The target is a 4'-phosphopantetheinyl transferase superfamily protein from Methylococcaceae.

Target sequence: MINEPIDIWVEELSAGDDEYFYYWNFLDFNERTKALRFVQEKHRHYYVISHGKLRAILSSYIHIAPKKIQFATGAYGKSFVVADGKPHNLKFNLSHSDNRMIVAVGYHDNIGVDIEVWKGNVDCQVIVQECFAEVEATYWKGLPDNAKPAAFYRFWTRKESFAKAVGAGITLGVSRVITSVDEPTRFLSLPDDYGAVSGWAVVDLDFGLGISGALTVNADSIGQISLKSLSATNTDCERVKINTNSNSY

Starting minibinder sequence: MDVDPNNREELEEAVEALFEEFGDDIFSFSLDELREAIDDAFDVGDDPELREEIIRVFFEYLAKKLDE

Predicted structure:
Amino acid sequence: MINEPIDIWVEELSAGDDEYFYYWNFLDFNERTKALRFVQEKHRHYYVISHGKLRAILSSYIHIAPKKIQFATGAYGKSFVVADGKPHNLKFNLSHSDNRMIVAVGYHDNIGVDIEVWKGNVDCQVIVQECFAEVEATYWKGLPDNAKPAAFYRFWTRKESFAKAVGAGITLGVSRVITSVDEPTRFLSLPDDYGAVSGWAVVDLDFGLGISGALTVNADSIGQISLKSLSATNTDCERVKINTNSNSY
Amino acid sequence: MDVDPNNREELEEAVEALFEEFGDDIFSFSLDELREAIDDAFDVGDDPELREEIIRVFFEYLAKKLDE
């Protein structure tokens, strides 16, 4: 079994008018129609930039003009590329939070990625109550208050990256996706439909203080990860660290 | 939209309105996007308890939808 490489593209959603119209030209008719239905301009802006950048990224792998790439969606809205009337073997997953966007690209059957910019907010406790398993909730509640945000978003992004990898998104009942509270980063339990935990690998993506991320793939371990950007330099990509300690089983 | 955080039926209607507005896109929302959608759609204002209750009912509603 060969561990295929995974590319993580790190992008921003802020753009001036020239860049906005540049990516608008990459959208297909359905996407332009959907963009125009957003009531708030900021939602339309983020939709156009994220989907335009997604098309540019995928175009570099499949060598189809961005506007001509065909997508389909799964039961819960996860997009995948279609070519010759069937799903393409190139897999991807998009996540964005605030101004930040990441796209995971690879050839694993299931790839999921999540990024969350931390918000100082009181609703972490309700999400812990509704979405965390007892081992996770007990650990989180025992932390000093200043450590609680980091642990919350670390556990949440791992759960979400799995839910997105399987195409269910937040509908999975993410309390059944149980993550380790200690190193190495790993799943302790998954819903029965998705097989043994040993068939799934998760790593944290380190974006520095105040941002959490995670990547999940259906594989025994995560091999090489390459950071990429549509910008002219790799310097921005080198500011993101990947914690691979959890890959050791 | 005015929603009483102590009225379960109004909370459920609020959650249904989110699904009607965003369709399948809501399934791929980050937590930040879900919070923003709630804040934009409802009169949450300075009432963090209302947001918490909408989030609670949202995840309960999602679990129910998964069974369908």
């Amino acid at each position: 079994m060969i561990n295929e490489p995974i590319d993580i593209w790190v992008e921003e959603l802020s753009a001036g008018d020239d860049e906005y119209f540049y990516y608008w030209n990459f959208l297909d008719f359905n996407e332009r129609t959907k963009a125009l239905r957003f009531v708030q301009e900021k939602h339309r802006h983020y939709y156009v930039i994220s989907h335009g950048k997604l098309r540019a990224i995928l175009s570099s792998y499949i060598h189809i003009a961005p506007k001509k790439i065909q997508f389909a969606t799964g039961a819960y809205g996860k997009s995948f590329v279609v070519a010759d009337g069937k799903p393409h073997n190139l897999k991807f997953n998009l996540s964005h939070s605030d101004n930040r966007m990441i796209v995971a690209v690879g050839y694993h059957d299931n790839i999921g990625v999540d990024i969350e910019v931390w918000k100082g907010n009181v609703d972490c406790q309700v999400i812990v109550q509704e979405c965390f398993a007892e081992v996770e909730a007990t650990y989180w509640k025992g932390l000093p208050d200043n450590a609680k945000p980091a642990a919350f978003y670390r556990f949440w992004t791992r759960k979400e990256s799995f839910a997105k990898a399987v195409g269910a998104g937040i509908t999975l009942g993410v309390s059944r996706v149980i993550t380790s509270v200690d190193e190495p980063t790993r799943f302790l339990s998954l819903p029965d439909d998705y097989g043994a935990v040993s068939g799934w690998a998760v790593v944290d993506l380190d974006f520095g203080l105040g941002i959490s991320g995670a990547l999940t793939v259906n594989a025994d371990s995560i091999g090489q990860i390459s950071l990429k950007s549509l910008s002219a330099t790799n310097t921005d990509c080198e500011r993101v660290k990947i914690n691979t300690n959890s890959n050791s089983y | 939209m005015d929603v009483d955080p102590n009225n379960r039926e109004e909370l459920e209607e609020a959650v249904e309105a989110l699904f009607e507005e965003f369709g399948d896109d809501i399934f791929s929302f980050s937590l930040d996007e879900l919070r923003e959608a709630i804040d934009d759609a409802f009169d949450v204002g300075d009432d963090p308890e209302l947001r918490e209750e909408i989030i609670r009912v949202f995840f309960e509603y999602l679990a129910k939808k998964l069974d369908e």

All structures and binding effects described here come from computation and are not experimental results.

## Round 1: L66A

L66A, near the end of the binder's helix 4, leaves predicted binding about the same. Leucine rests against target T171 and L172, whereas alanine only grazes T171, so this hydrophobic contact appears dispensable. The starting design remains the baseline.

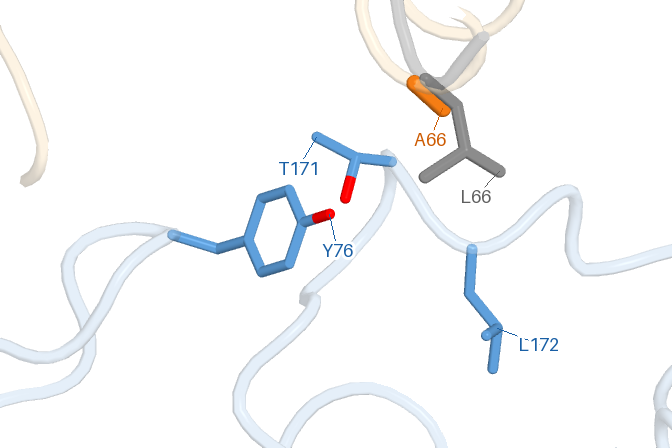
L66A beside target Y76, T171 and L172, with the old side chain gray, the new one orange and target residues blue. Here and below, any dashes link polar atoms that lie close in one sampled model; the description keeps to bonds found in a majority of the models.

## Round 2: E52K and L66A

With E52K and L66A together in helix 4, predicted binding is stronger. Glutamate contacts target V126, while lysine reaches D123 as well, and A66 makes no lasting contact. Since L66A alone was neutral, the gain probably comes from placing a positive charge instead of a negative one near the target's aspartate. Both edits enter the baseline.

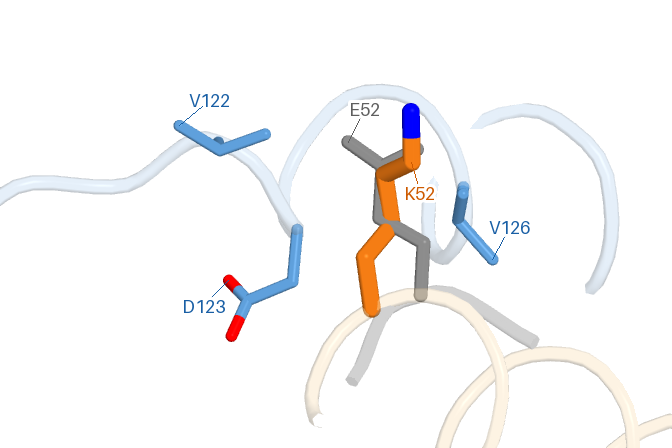
E52K with target V122, D123 and V126.

## Round 3: S30A

S30A, in the loop before helix 3, comes out far behind in the prediction. Serine hydrogen-bonds to the backbone of target H96. Alanine has no hydroxyl and only brushes that strand, which may leave the loop poorly anchored. S30 stays.

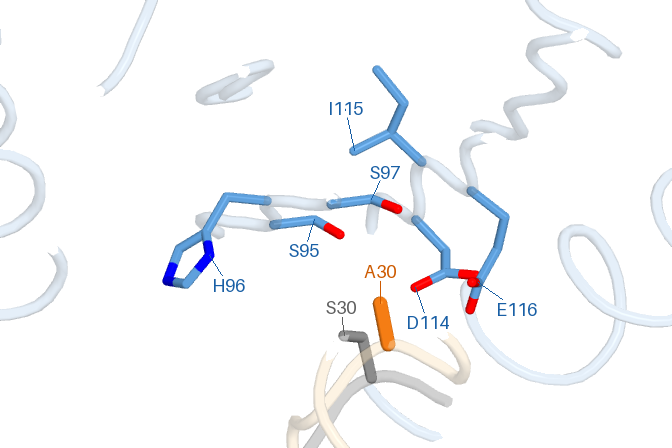
S30A with target H96, S97, I115 and E116.

## Round 4: D24E

D24E in helix 2 makes no clear difference to predicted binding. Aspartate skims target A75, Y76 and G77, and the longer glutamate settles against G77. The added contact seems to be worth little, and the baseline is unchanged.

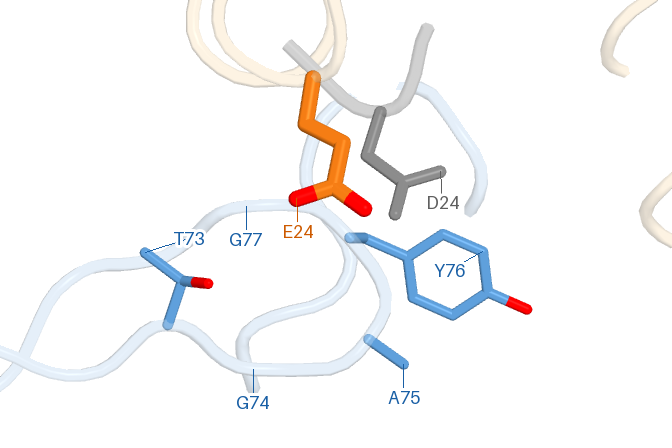
D24E with target A75, Y76 and G77.

## Round 5: D32T and R56M

Pairing D32T in helix 3 with R56M in helix 4 is predicted to destabilize the complex greatly. Threonine keeps hydrogen bonds to target S97 and E116 and adds one to the V117 backbone, but loses aspartate's salt bridge with K119 and its bond to the D98 backbone. Methionine keeps arginine's contact with target E130 but loses V126. Either edit could be responsible, and neither is kept.

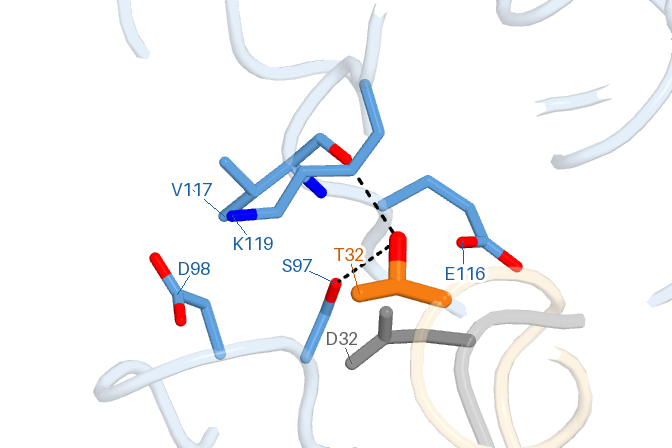
D32T with target S97, D98, E116, V117 and K119.

## Round 6: R35E and D40N

Predicted binding is much weaker with R35E and D40N, both in helix 3. Arginine forms a salt bridge with target D123 and a hydrogen bond to Y153, while glutamate pairs with K119 instead. Position 40 trades its hydrogen bond to target H43 for contacts with F38 and the V39 backbone. The binder also shifts, breaking the salt bridge from its D25 to target K34. The two effects cannot be separated, and both edits are dropped.

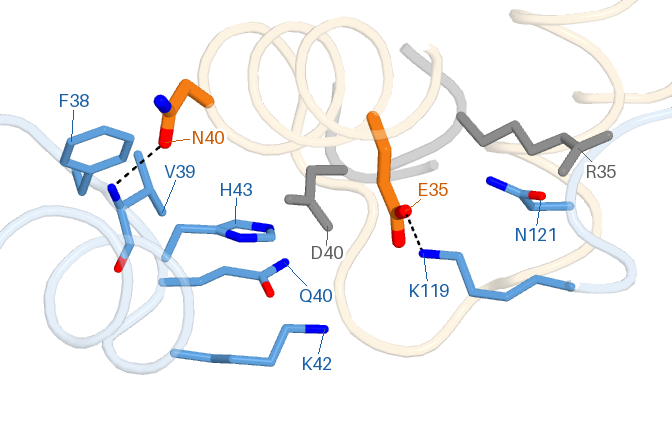
R35E and D40N with target F38, V39, H43 and K119.

## Round 7: E60S

E60S in helix 4 comes out behind in the prediction. Glutamate lies against target E130 despite their like charges, and serine hardly reaches it. Any relief of repulsion may be outweighed by lost packing or by serine's lower helix propensity. E60 is retained.

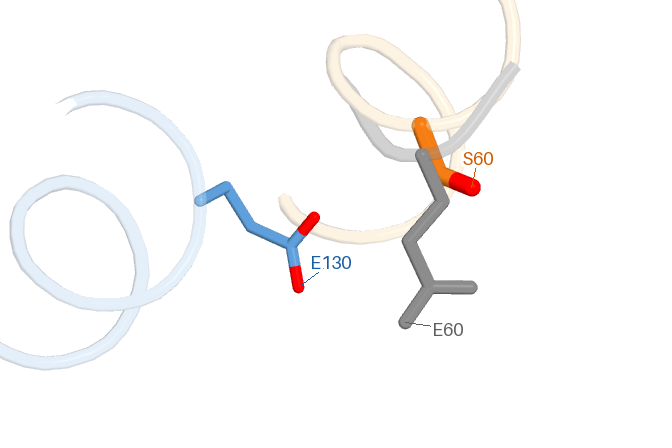
E60S with target E130.

## Round 8: R35N

R35N weakens predicted binding. The shorter, neutral asparagine exchanges arginine's links to target D123 and Y153 for a hydrogen bond to the N121 backbone. Binder S30 also loses its hydrogen bond, and binder I55 leaves target D123 and I127, suggesting a disturbance beyond the edited site. The baseline stands.

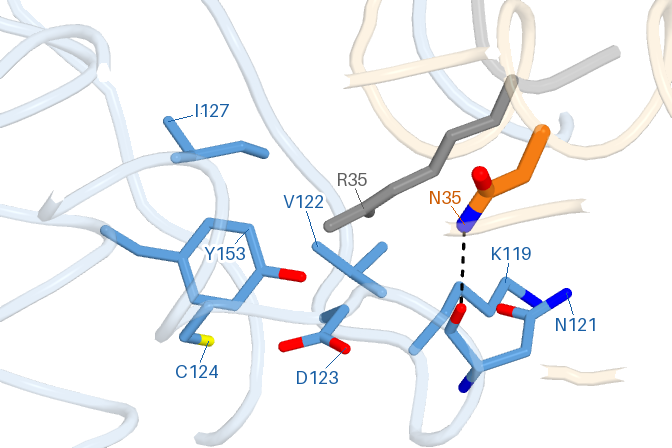
R35N with target N121, D123 and Y153.

## Round 9: R56Y

R56Y comes out far behind in the prediction. Arginine lies along target V126 and E130, where its aliphatic stem and positive tip suit a nonpolar residue beside an acidic one. The tyrosine variant yields no reliable bound structure, so its contacts cannot be interpreted. R56 stays.

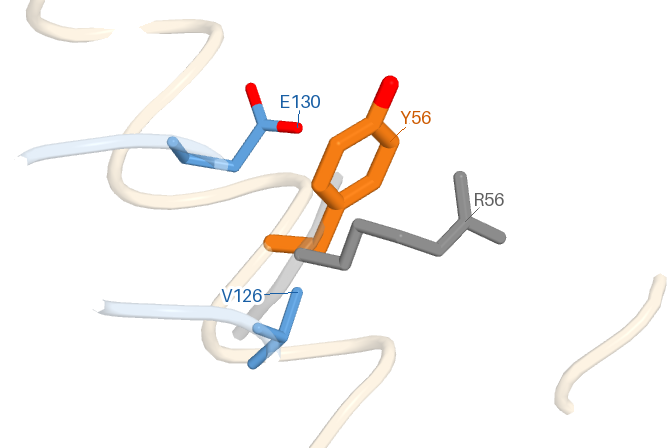
R56Y with target V126 and E130.

## Round 10: E33D

Shortening a helix 3 side chain with E33D is predicted to destabilize the complex. Glutamate packs against target H96, whereas aspartate hydrogen-bonds to it. Charge is unchanged, so the lost packing or aspartate's poorer fit to a helix may explain the result. The edit is discarded.

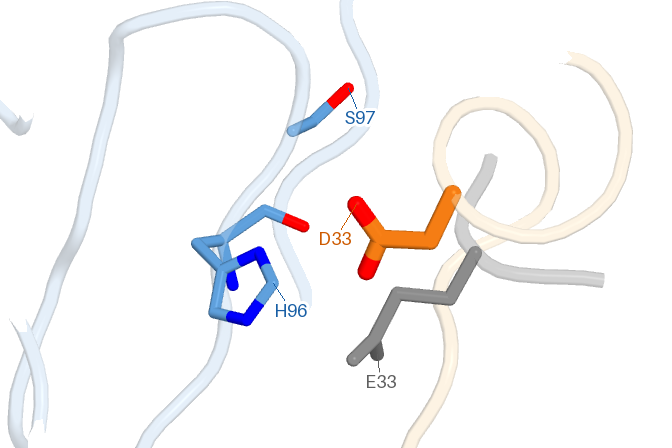
E33D with target H96 and S97.

## Round 11: R35H

With R35H, predicted binding is weaker. Histidine contacts target V122 and bonds to the D123 backbone, replacing arginine's salt bridge and its bond to Y153. Binder F27, S30 and D32 each lose a hydrogen bond to the target's backbone, so fitting the ring may unsettle the neighboring segment. The baseline holds.

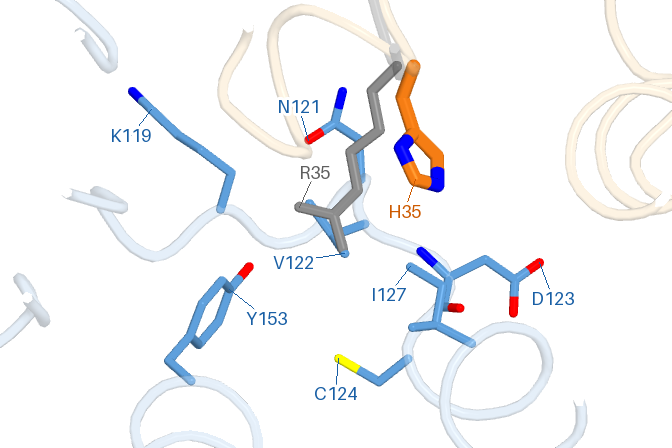
R35H with target V122, D123 and Y153.

## Round 12: D32E

D32E is predicted to destabilize the complex substantially. Glutamate preserves the salt bridge with target K119 and the backbone bond to E116, but loses the hydrogen bonds to S97 and the D98 backbone. This site appears to need aspartate's exact reach, beyond its charge. D32 remains.

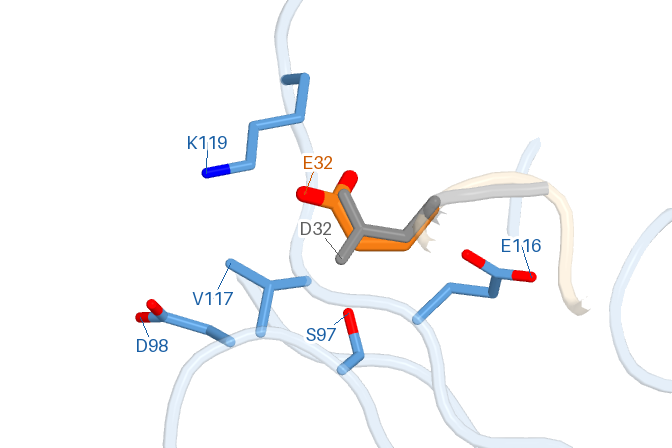
D32E with target S97, D98, E116 and K119.

## Round 13: F27Y and F58K

F27Y in helix 2 and F58K in helix 4 together come out far behind in the prediction. F27 packs against target Y76 and T171 and shares a backbone hydrogen bond with I170, while tyrosine only brushes Y76 and G77. Lysine largely gives up F58's contact with target I170. Added polarity may suit this hydrophobic patch poorly, though neither edit can be singled out. Both are dropped.

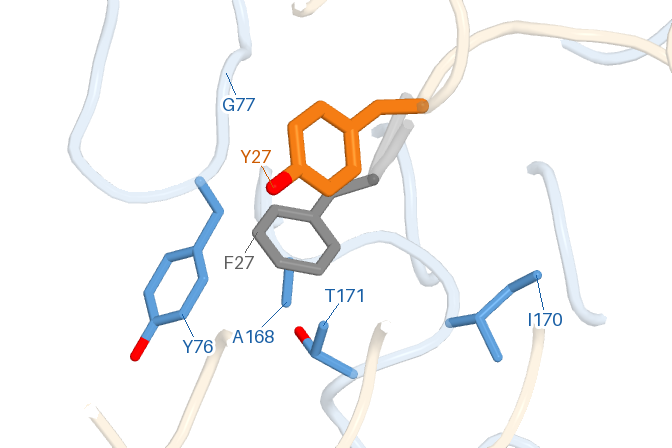
F27Y with target Y76, G77, I170 and T171.

## Round 14: A63E

A63E in helix 4 is predicted to stabilize the complex. Alanine makes no lasting contact, but glutamate reaches target G173 and S175, hydrogen-bonding to the S175 side chain and the backbones of V174 and S175. These target residues begin a helix, where free backbone NH groups typically welcome a carboxylate, which may explain the gain. A63E joins the baseline.

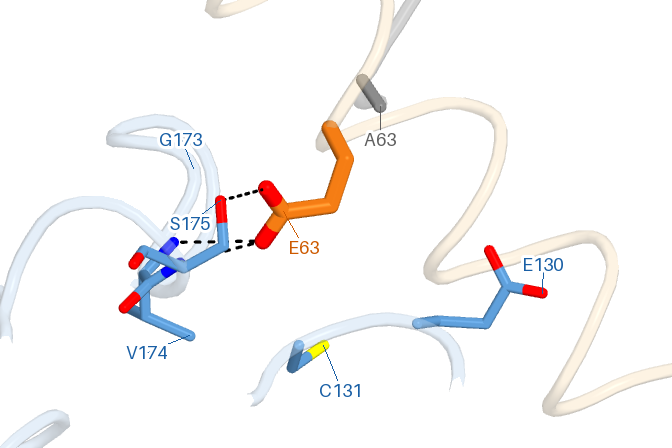
A63E with target G173, V174 and S175.

## Round 15: D40E

Predicted binding is essentially unchanged by D40E. Aspartate touches target Q40 and hydrogen-bonds to H43, while glutamate bonds to both. Binder S30 loses its hydrogen bond, possibly offsetting any benefit. The baseline keeps D40.

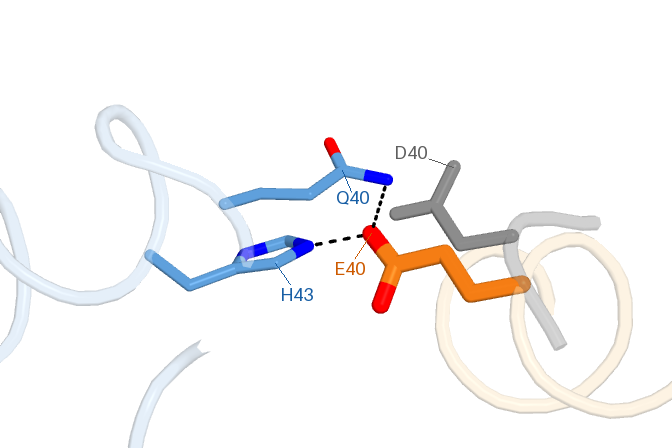
D40E with target Q40 and H43.

## Round 16: R51T and A66I

Combining R51T and A66I in helix 4 makes predicted binding much weaker. Threonine loses arginine's faint contact with target D123. Isoleucine packs against target Y76 and T171, where alanine only skims the T171–G173 loop, and binder F27 loses its packing with target I170. Both new residues are beta-branched and less favorable in helices, but the contacts do not show which matters. Neither is kept.

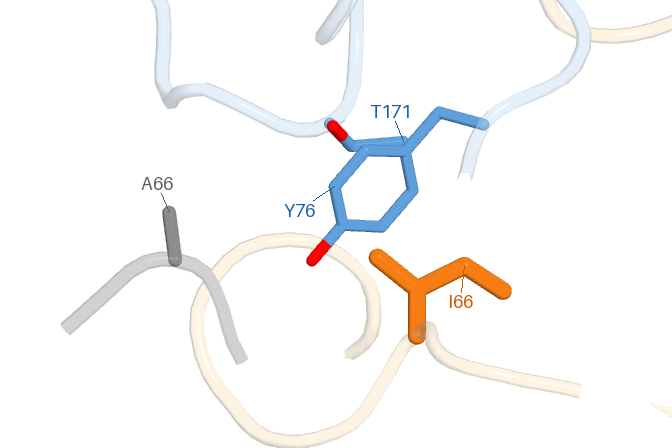
A66I with target Y76 and T171, the old binder laid onto the new pose.

## Round 17: R56L

R56L comes out far behind in the prediction. Leucine touches target V126 and E130 just as arginine does, so local contacts do not explain the drop, although binder F27 loses its hold on target I170. Methionine, tyrosine and leucine all lack arginine's positive charge, which may matter where binder E60 approaches target E130. R56 is retained.

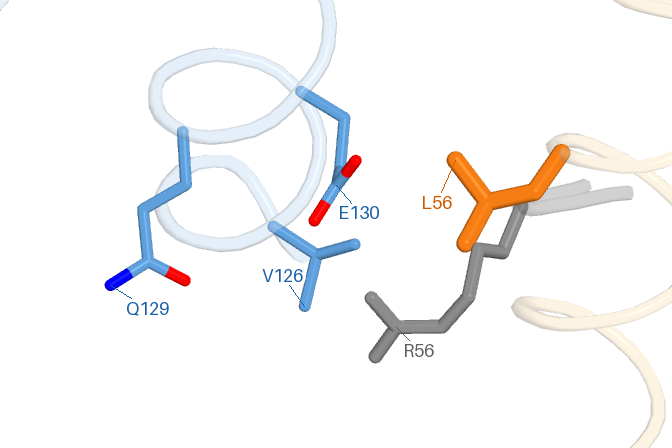
R56L with target V126, Q129 and E130.

## Round 18: R35A

With R35A, predicted binding is stronger. In the current baseline, arginine no longer pairs with target D123 and instead sits near the like-charged K119. Alanine removes that repulsion and rests against target N121, while binder L31 gains contact with target V122. Its small size and helix preference may offer what glutamate, asparagine and histidine did not, though those were tried on an earlier baseline. The edit is kept.

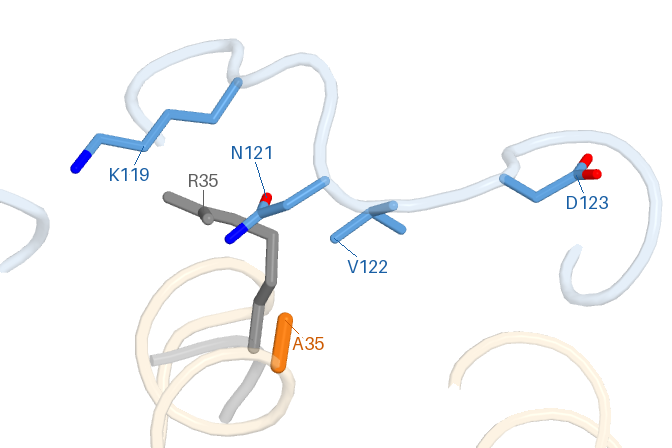
R35A with target K119, N121, V122 and D123.

## The final design

The best design overall carries R35A, E52K, A63E and L66A. It comes out far ahead of the start in the prediction, and its interface is modelled with confidence.

Final sequence: MDVDPNNREELEEAVEALFEEFGDDIFSFSLDELAEAIDDAFDVGDDPELRKEIIRVFFEYLEKKADE

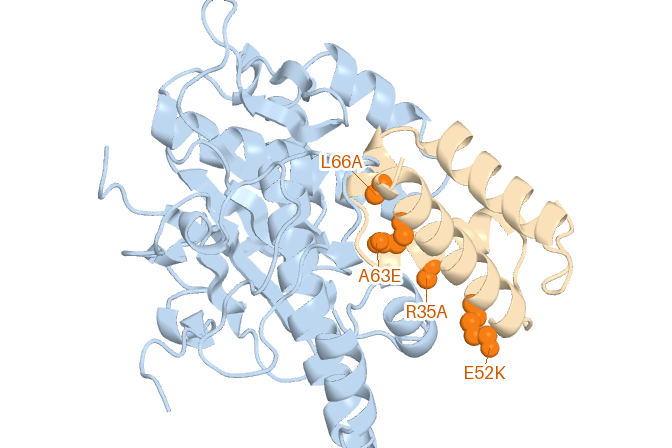
The final complex, with the target pale blue, the binder pale orange and side chains that differ from the start as orange spheres.

## What this target wants from a binder

The predictions favor a hydrophobic center, with binder L31, I55 and F59 covering target I127, C131, F152 and W156, and binder F27 and L62 against target I170. Most of these positions were never varied, so their role is inferred from contacts. Beside them, the predictions favor precise polar side chains facing target H96–D98 and K119: serine at 30, aspartate at 32 and glutamate at 33.

Along helix 4, the favored residues are lysine at 52 near target D123, arginine at 56 and glutamate at 60 beside target E130, and glutamate at 63 against target V174 and S175. Alanine does best at 35 and suffices at 66, while 24 and 40 accept either acidic residue.

The predictions argue against removing the hydroxyl at 30, changing side-chain length at 32 or 33, and placing uncharged residues at 56 or asparagine or histidine at 35. More tentatively, they also disfavor added polarity at 27 and 58.